The binder covered a largely nonpolar surface of a bacterial SDR family oxidoreductase, made up of several helices, the edge of a β-sheet and the adjoining loops. Structures and outcomes were all computed, and none was confirmed by experiment.

Target sequence, possibly one domain of the protein: FDLFNKADMVADPGETAYALTKAAIVGLTKSLAVEYAQSGIRVNAICPGYVRTPMAESIARQSNPEDPESVLTEMAKAIPMRRLADPLEVGELAAFLASDESSYLTGTQNVIDGGSTLPETVSVGI

Starting binder, an 83-residue minibinder: PPYPGLSDEEILAYIAEYLRQVGDLMLERLERRGIDTDELREIVRLSFEILIRAAAALPSPEARAELAGSYLVMVPRGLRRRR

Structure prediction before any mutation:
């Protein structure tokens, strides 16, 4: 239901490629998790949105040398939380998934994107 | 996901920088929790290799970059605390 509505609403080929990539990540993660479970290895995926890396900052400077922060702010308008993720936030999730605190999690996909994919879900949920 | 308008080389550079930075932050945070990360460092390297190889099976450069921009956390059951 949601997948059909999302596909119908998306005209940008990049959105279609993203949906295919999401399915591939889920399949890879689950296959590895099952394969390694009896070996005592857990496998979980993290799927971040836009992350504020030095590369992102360099792109912003190249796009607007006079005001690079305005480029990042404009990108952030599409994100419900209105900012790019700090790499540390992704690193903290990775550390949790690597720790005993998540000992019963395997084969999971963990989206950390500031709500970037949710606006279409709200539309469908009327 | 990679920023729009990047070349294949820029996408690969973004992925490499992103994976390295997240991996380093993960290891640093585990070390701050008193967890021994020696075994995990090799597993992190192997997980990057697995992601890149899986990405090579996808049909487009954009799809490959998106998969490789994801991060697999593959860990032994329970990491040991440092002594």
């Amino acid at each position: 239901f949601d997948l059909f509505n999302k596909a119908d609403m998306v005209a940008d080929p990049g959105e279609t490629a993203y949906a295919l990539t999401k399915a591939a990540i889920v399949g890879l993660t689950k296959s590895l998790a099952v394969e390694y479970a009896q070996s005592g290895i857990r496998v979980n995926a993290i799927c971040p949105g836009y992350v504020r890396t030095p590369m992102a900052e360099s792109i912003a400077r190249q796009s607007n040398p006079e005001d690079p922060e305005s480029v990042l702010t404009e990108m952030a308008k599409a994100i419900p939380m209105r900012r790019l993720a700090d790499p540390l936030e992704v690193g903290e999730l990775a550390a949790f998934l690597a720790s005993d605190e998540s000992s019963y999690l395997t084969g999971t996909q963990n989206v950390i994107d500031g709500g970037s994919t949710l606006p279409e879900t709200v539309s469908v949920g009327i | 996901p990679p920023y729009p308008g990047l070349s294949d080389e820029e996408i690969l550079a973004y992925i490499a920088e992103y994976l390295r930075q997240v991996g380093d932050l993960m290891l640093e945070r585990l070390e701050r929790r008193g967890i021994d990360t020696d075994e995990l460092r090799e597993i992190v390297r192997l997980s990057f290799e697995i992601l890149i190889r899986a990405a090579a099976a996808l049909p487009s450069p954009e799809a490959r970059a998106e998969l490789a921009g994801s991060y697999l956390v593959m860990v032994p059951r329970g990491l040991r605390r440092r002594r």

The binder's first helix lay across the target's P87–A98 helix, and its strand paired with target R42–I46. Each candidate applied one or more replacements to the best design so far and was compared with it.

## Candidate 1: V75->A

The predicted consequence of V75->A was greatly strengthened binding, and the replacement was carried forward. In the binder's strand, alanine kept valine's backbone hydrogen bond with target R42 and its contact with target A98. A smaller side chain may have let the strand settle more easily, but the contacts did not explain so large a gain.

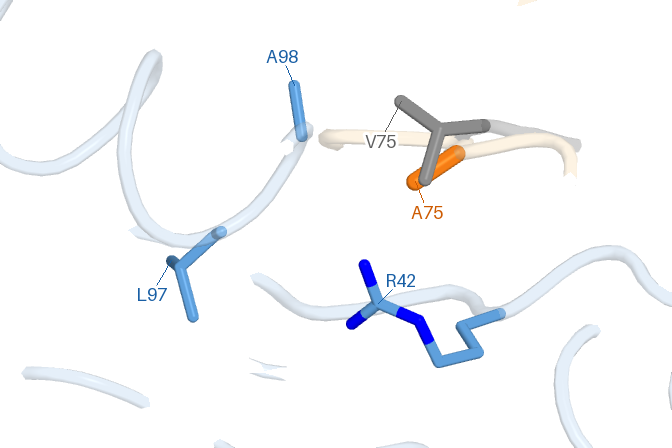
V75->A beside target R42, L97 and A98, with the old side chain in gray, the new one in orange and target residues in blue. These views use one predicted model apiece and draw its polar contacts as dashes; the text counts only contacts that most of the models share.

## Candidate 2: Y71->L

Variant Y71->L was predicted to lower affinity and was set aside. Leucine maintained the strand's backbone pairing and side-chain contact with target I46, but lost tyrosine's contact with target A94. It was probably too short to span the space between the target's strand and helix.

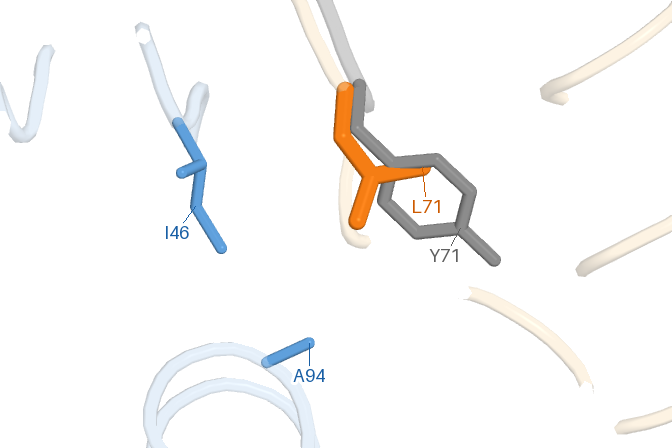
Y71->L with target I46 and A94.

## Candidate 3: Y3->V, Y18->I, A75->V

With Y3->V, Y18->I and A75->V, the modelled interface bound far worse, and the candidate was dropped. In the binder's N-terminal loop, Y3 had rested against target M55, A56, I59 and M75, whereas valine only grazed M75. Position 18, in the first helix, exchanged target P48 for V51. Restoring valine at 75 undid the earlier gain's only change, so the loss could not be assigned to the missing aromatic rings alone.

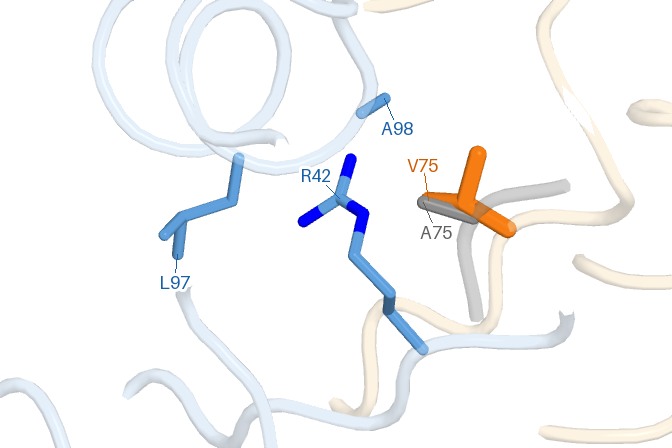
A75->V with target R42, L97 and A98.

## Candidate 4: S70->W, Y71->W

On acquiring S70->W and Y71->W, the binder was expected to form a much less stable complex, and neither was kept. Just before the strand, tryptophan extended position 70's reach from target I25 to K22, A45 and C47. Binder W71 kept tyrosine's partners, while binder E66 lost target T21. Adjacent bulky rings may have crowded the sheet edge despite the added contacts.

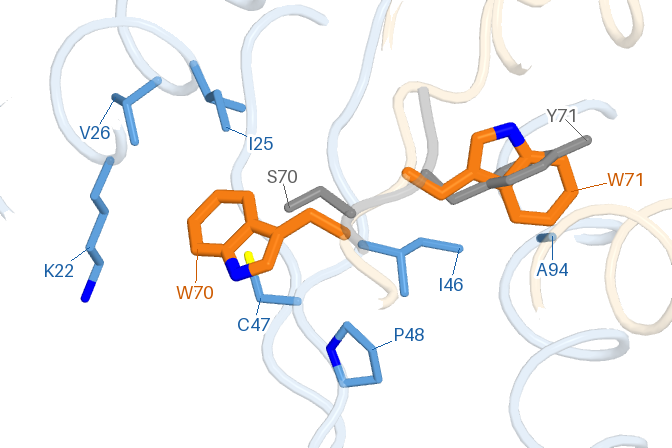
S70->W and Y71->W with target K22, I25, V26, I46, C47, P48 and A94.

## Candidate 5: V22->I

V22->I strengthened predicted binding and joined the best design so far. Both side chains met target V90 from the binder's first helix, and binder R77 regained contact with target G40. Isoleucine's extra methylene plausibly filled the nonpolar space around V90 more completely.

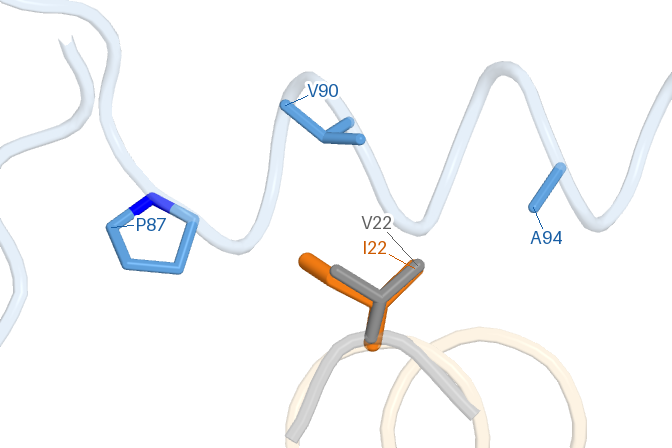
V22->I with target P87, V90 and A94.

## Candidate 6: Y14->F, A54->L, Y71->F

The combination of Y14->F, A54->L and Y71->F was computed to be strongly affinity-lowering and was discarded. In the first helix, F14 added target I59 to the existing M55 contact. In the second, L54 lost alanine's marginal contact with target L28. Binder F71 traded target A94 for V90, and binder P1 left target G49 and Y50. Removing the tyrosine hydroxyls may have mattered, but no replacement was isolated.

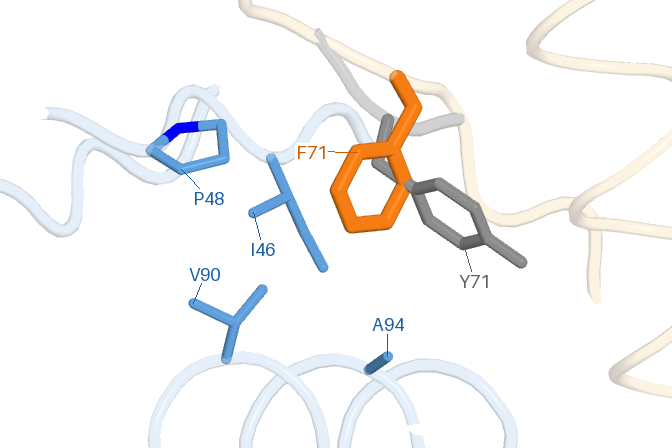
Y71->F with target I46, P48, V90 and A94.

## Candidate 7: L25->D, A63->I

For the variant with L25->D and A63->I, predicted binding was far worse, and it was not retained. The binder could no longer be placed reliably. Its L25 had leaned from the first helix against target P87 and L88, where a charged aspartate would be costly to bury. In the third helix, A63 had only brushed target T21, and isoleucine may not have fitted. Either change could have been responsible.

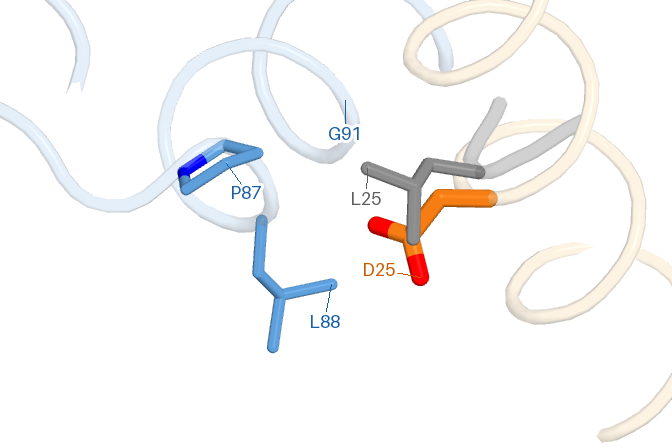
L25->D, with the variant superimposed on the earlier design's pose, beside target P87, L88 and G91.

## Candidate 8: L30->I

With L30->I, the complex was expected to be far less stable, so leucine stayed. It had projected from the first helix onto target A95, A98 and S99, and the variant yielded no dependable binding arrangement. Since the two residues are isomers, shape was the likely cause: isoleucine branches next to the backbone and is less easily accommodated in a tightly packed helix.

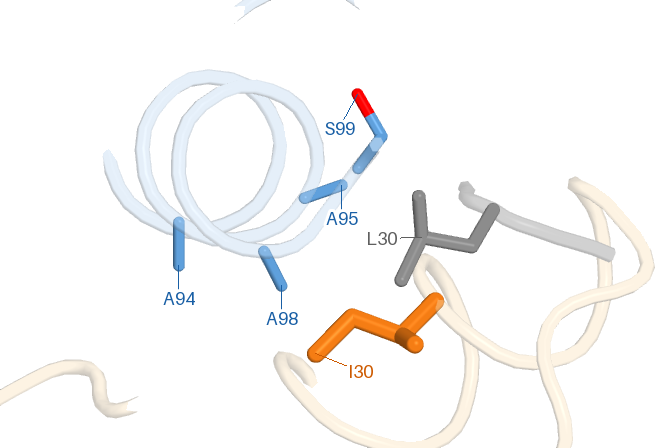
L30->I with target A94, A95, A98 and S99.

## Candidate 9: Y18->F, E66->A, R77->E

Together, Y18->F, E66->A and R77->E strengthened predicted binding, and all were carried forward. Binder F18 added target V51 and T53 to the P48 contact, suggesting that the ring sat better without its hydroxyl. In the third helix, A66 kept target T21 but lost target Y18. Binder E77 preserved the backbone hydrogen bond with target G40, which needs no particular side-chain charge. The individual contributions remained unresolved.

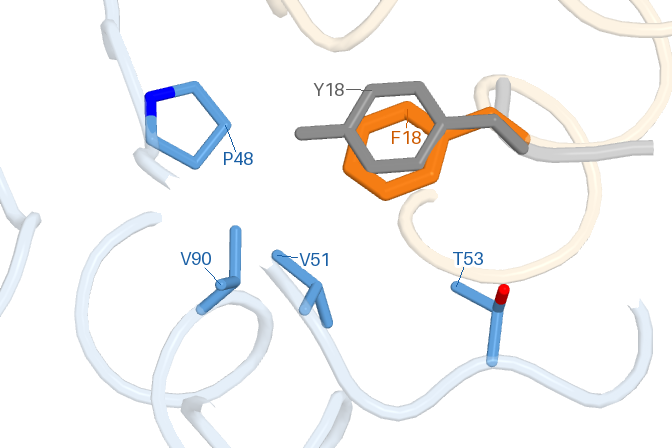
Y18->F with target P48, V51, T53 and V90.

## Candidate 10: V73->A, L79->I

The variant carrying V73->A and L79->I was predicted to lower affinity sharply and was dropped. Binder V73 had paired with the backbone of target N44 and nestled among I46, A94, L97 and A98. Alanine retained only a faint contact with N44, and the binder shifted on the target. In the C-terminal loop, position 79 lost slight contacts with target A98 and D100. Emptying valine's hydrophobic pocket was the likelier cause, though it was not tested alone.

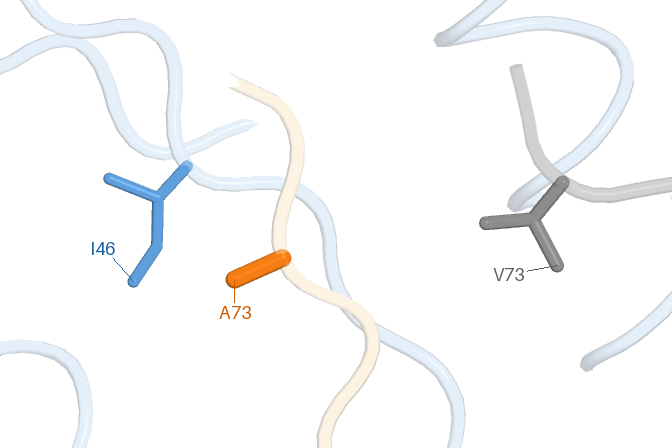
V73->A, with the old binder superimposed on the new pose, beside target I46.

## Candidate 11: I43->L, A54->L

With I43->L and A54->L, both in the second helix, the modelled interface bound better, and this became the best design so far. Binder L43 reached target I41, where isoleucine had no consistent partner, and L54 lightly touched target I25 as well as L28. Binder A63 gained a backbone hydrogen bond to target T21, while binder R33 lost its salt bridge with target E92. Improved nonpolar packing may have outweighed that loss. A54->L had also appeared in candidate 6, so its own value remained uncertain.

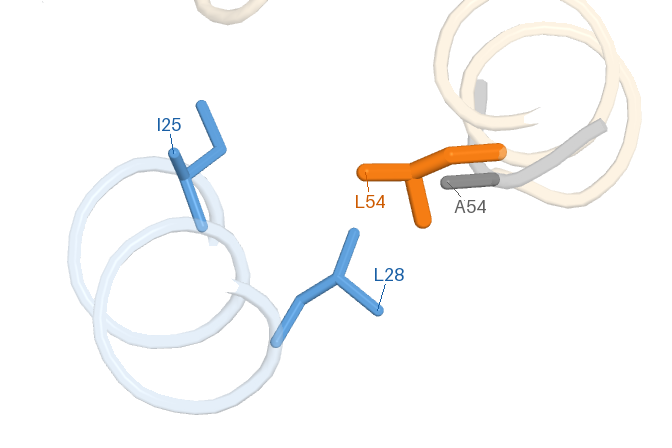
A54->L with target I25 and L28.

## Candidate 12: Y3->W

After Y3->W, the complex was expected to be about as stable as before, and tyrosine was retained. Tryptophan kept target A56, I59 and M75, lost Y50, and reached target L72 and L84. This pocket appeared to accept either large aromatic residue, with no clear benefit from the extra bulk.

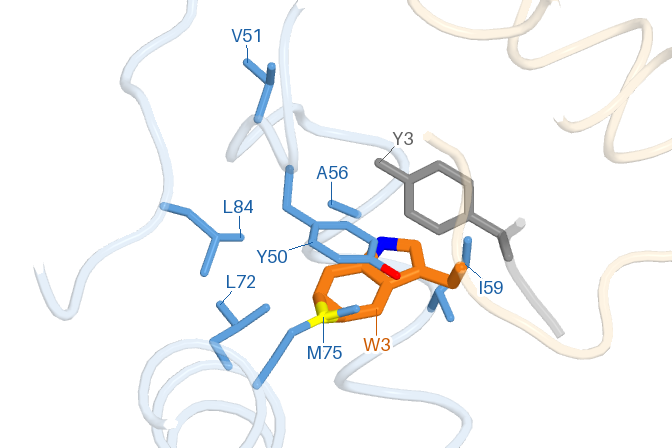
Y3->W with target Y50, V51, A56, I59, L72, M75 and L84.

## Candidate 13: L25->A, R29->Y, L46->P

The computed consequence of L25->A, R29->Y and L46->P was weakened binding, and none was adopted. Binder A25 lost target P87 and only skimmed L88 and G91. Binder Y29 touched target E92 and A95 but could not form arginine's salt bridge, and binder R33 lost its bridge to target E101. Proline at 46 gave up a slight contact with target Y36 and may have distorted the second helix. Each replacement offered a plausible cause.

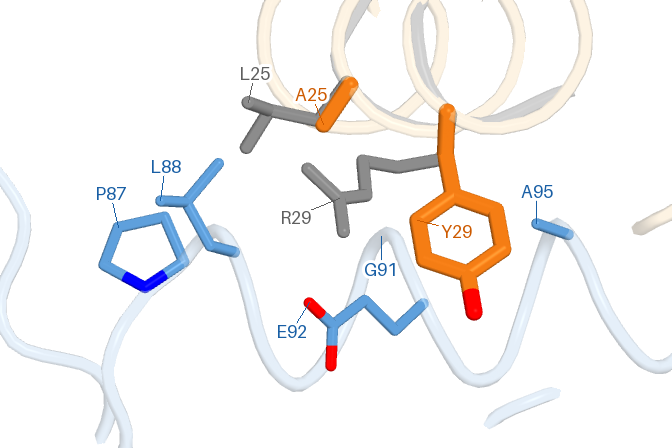
R29->Y and L25->A with target P87, L88, G91, E92 and A95.

## Candidate 14: R29->T

Variant R29->T was predicted to leave affinity roughly unchanged and was not carried forward. Threonine touched target A95 but gave up arginine's contact with L88 and its salt bridge with E92. That bridge therefore seemed dispensable, perhaps because water competes for charged groups at an interface's rim.

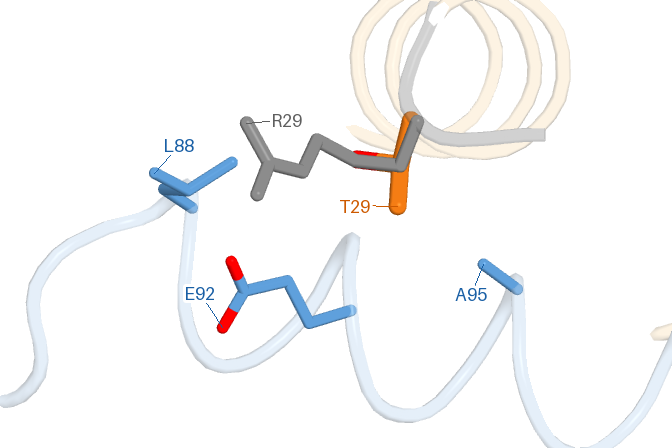
R29->T with target L88, E92 and A95.

## Candidate 15: M26->R

For the M26->R variant, the modelled interface bound far worse, and methionine stayed. From the first helix, arginine kept target A94 and A95 and added A98, but binder A63 lost its hydrogen bond to target T21. The alanine patch offered nothing to offset a positive charge, which probably accounted for the penalty.

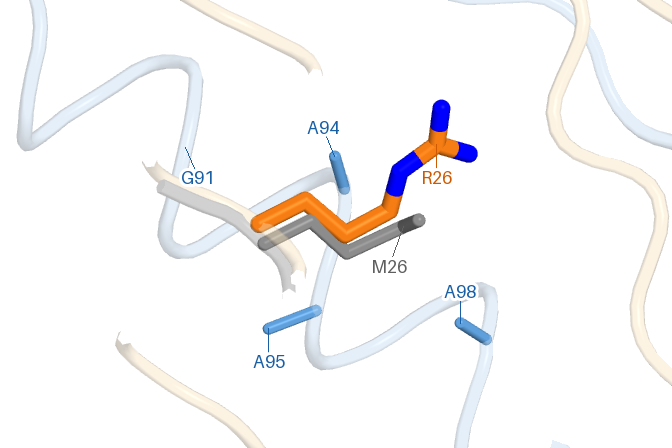
M26->R with target G91, A94, A95 and A98.

## Candidate 16: I22->H

With I22->H, the predicted complex was much less stable, and isoleucine was kept. Histidine still met target P87 and V90, but binder Q21 lost P87, and binder P1 and Y3 lost target G49 and Y50, respectively. A flat, polar ring apparently suited this nonpolar site less well than either valine or isoleucine.

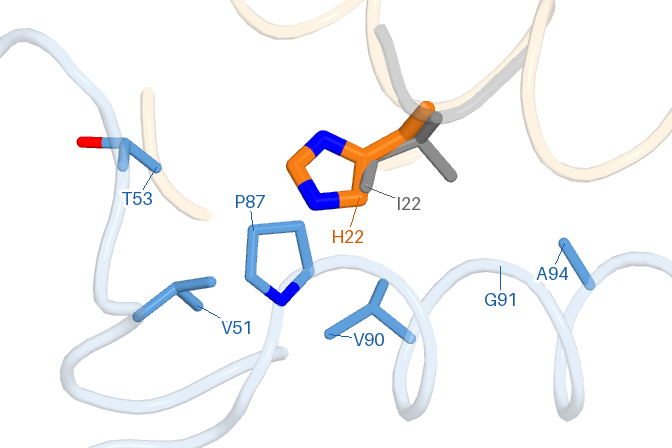
I22->H with target V51, T53, P87, V90, G91 and A94.

## The resulting design

Candidate 11 was the best overall, combining Y18->F, V22->I, I43->L, A54->L, E66->A, V75->A and R77->E. Its interface was modelled with confidence, and its predicted binding was far better than that of the starting design.

Final sequence: PPYPGLSDEEILAYIAEFLRQIGDLMLERLERRGIDTDELRELVRLSFEILIRLAAALPSPEARAALAGSYLVMAPEGLRRRR

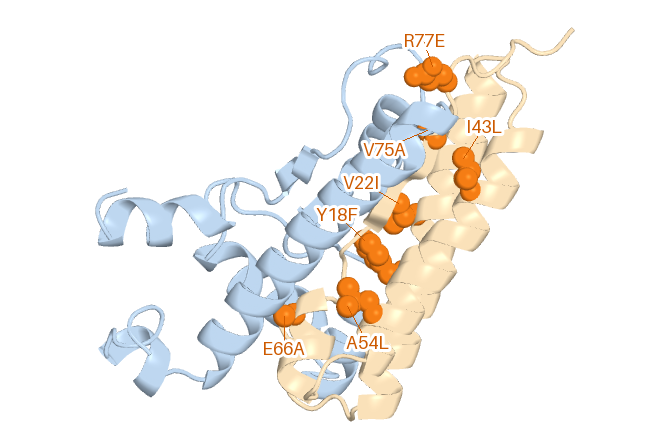
The whole final complex, with the target in pale blue, the binder in pale orange and side chains that differ from the start as orange spheres.

## What the predictions favored

The predictions favored a binder strand paired by backbone hydrogen bonds with target R42, N44 and I46, with tyrosine at binder position 71 and alanine at 75. Valine at 73 appeared to anchor this strand among target I46, A94, L97 and A98.

Along the first helix, they favored nonpolar side chains of specific shape: isoleucine at 22 against target P87 and V90, methionine at 26 against A94 and A95, and leucine at 30 against A95. Grouped replacements gave weaker support for phenylalanine at 18 near target P48 and V51, leucine at 25 on P87 and L88, and leucine at 43 by I41. Position 3 accepted tyrosine or tryptophan beside target A56, I59 and M75, while position 29 did not need its salt bridge.

The changes to avoid were polar or charged residues at 22 and 26, isoleucine at 30, and leucine at 71 or valine at 75. Less certainly, the predictions also disfavored paired tryptophans at 70 and 71, a charge at 25, and smaller side chains at 3, 25 and 73.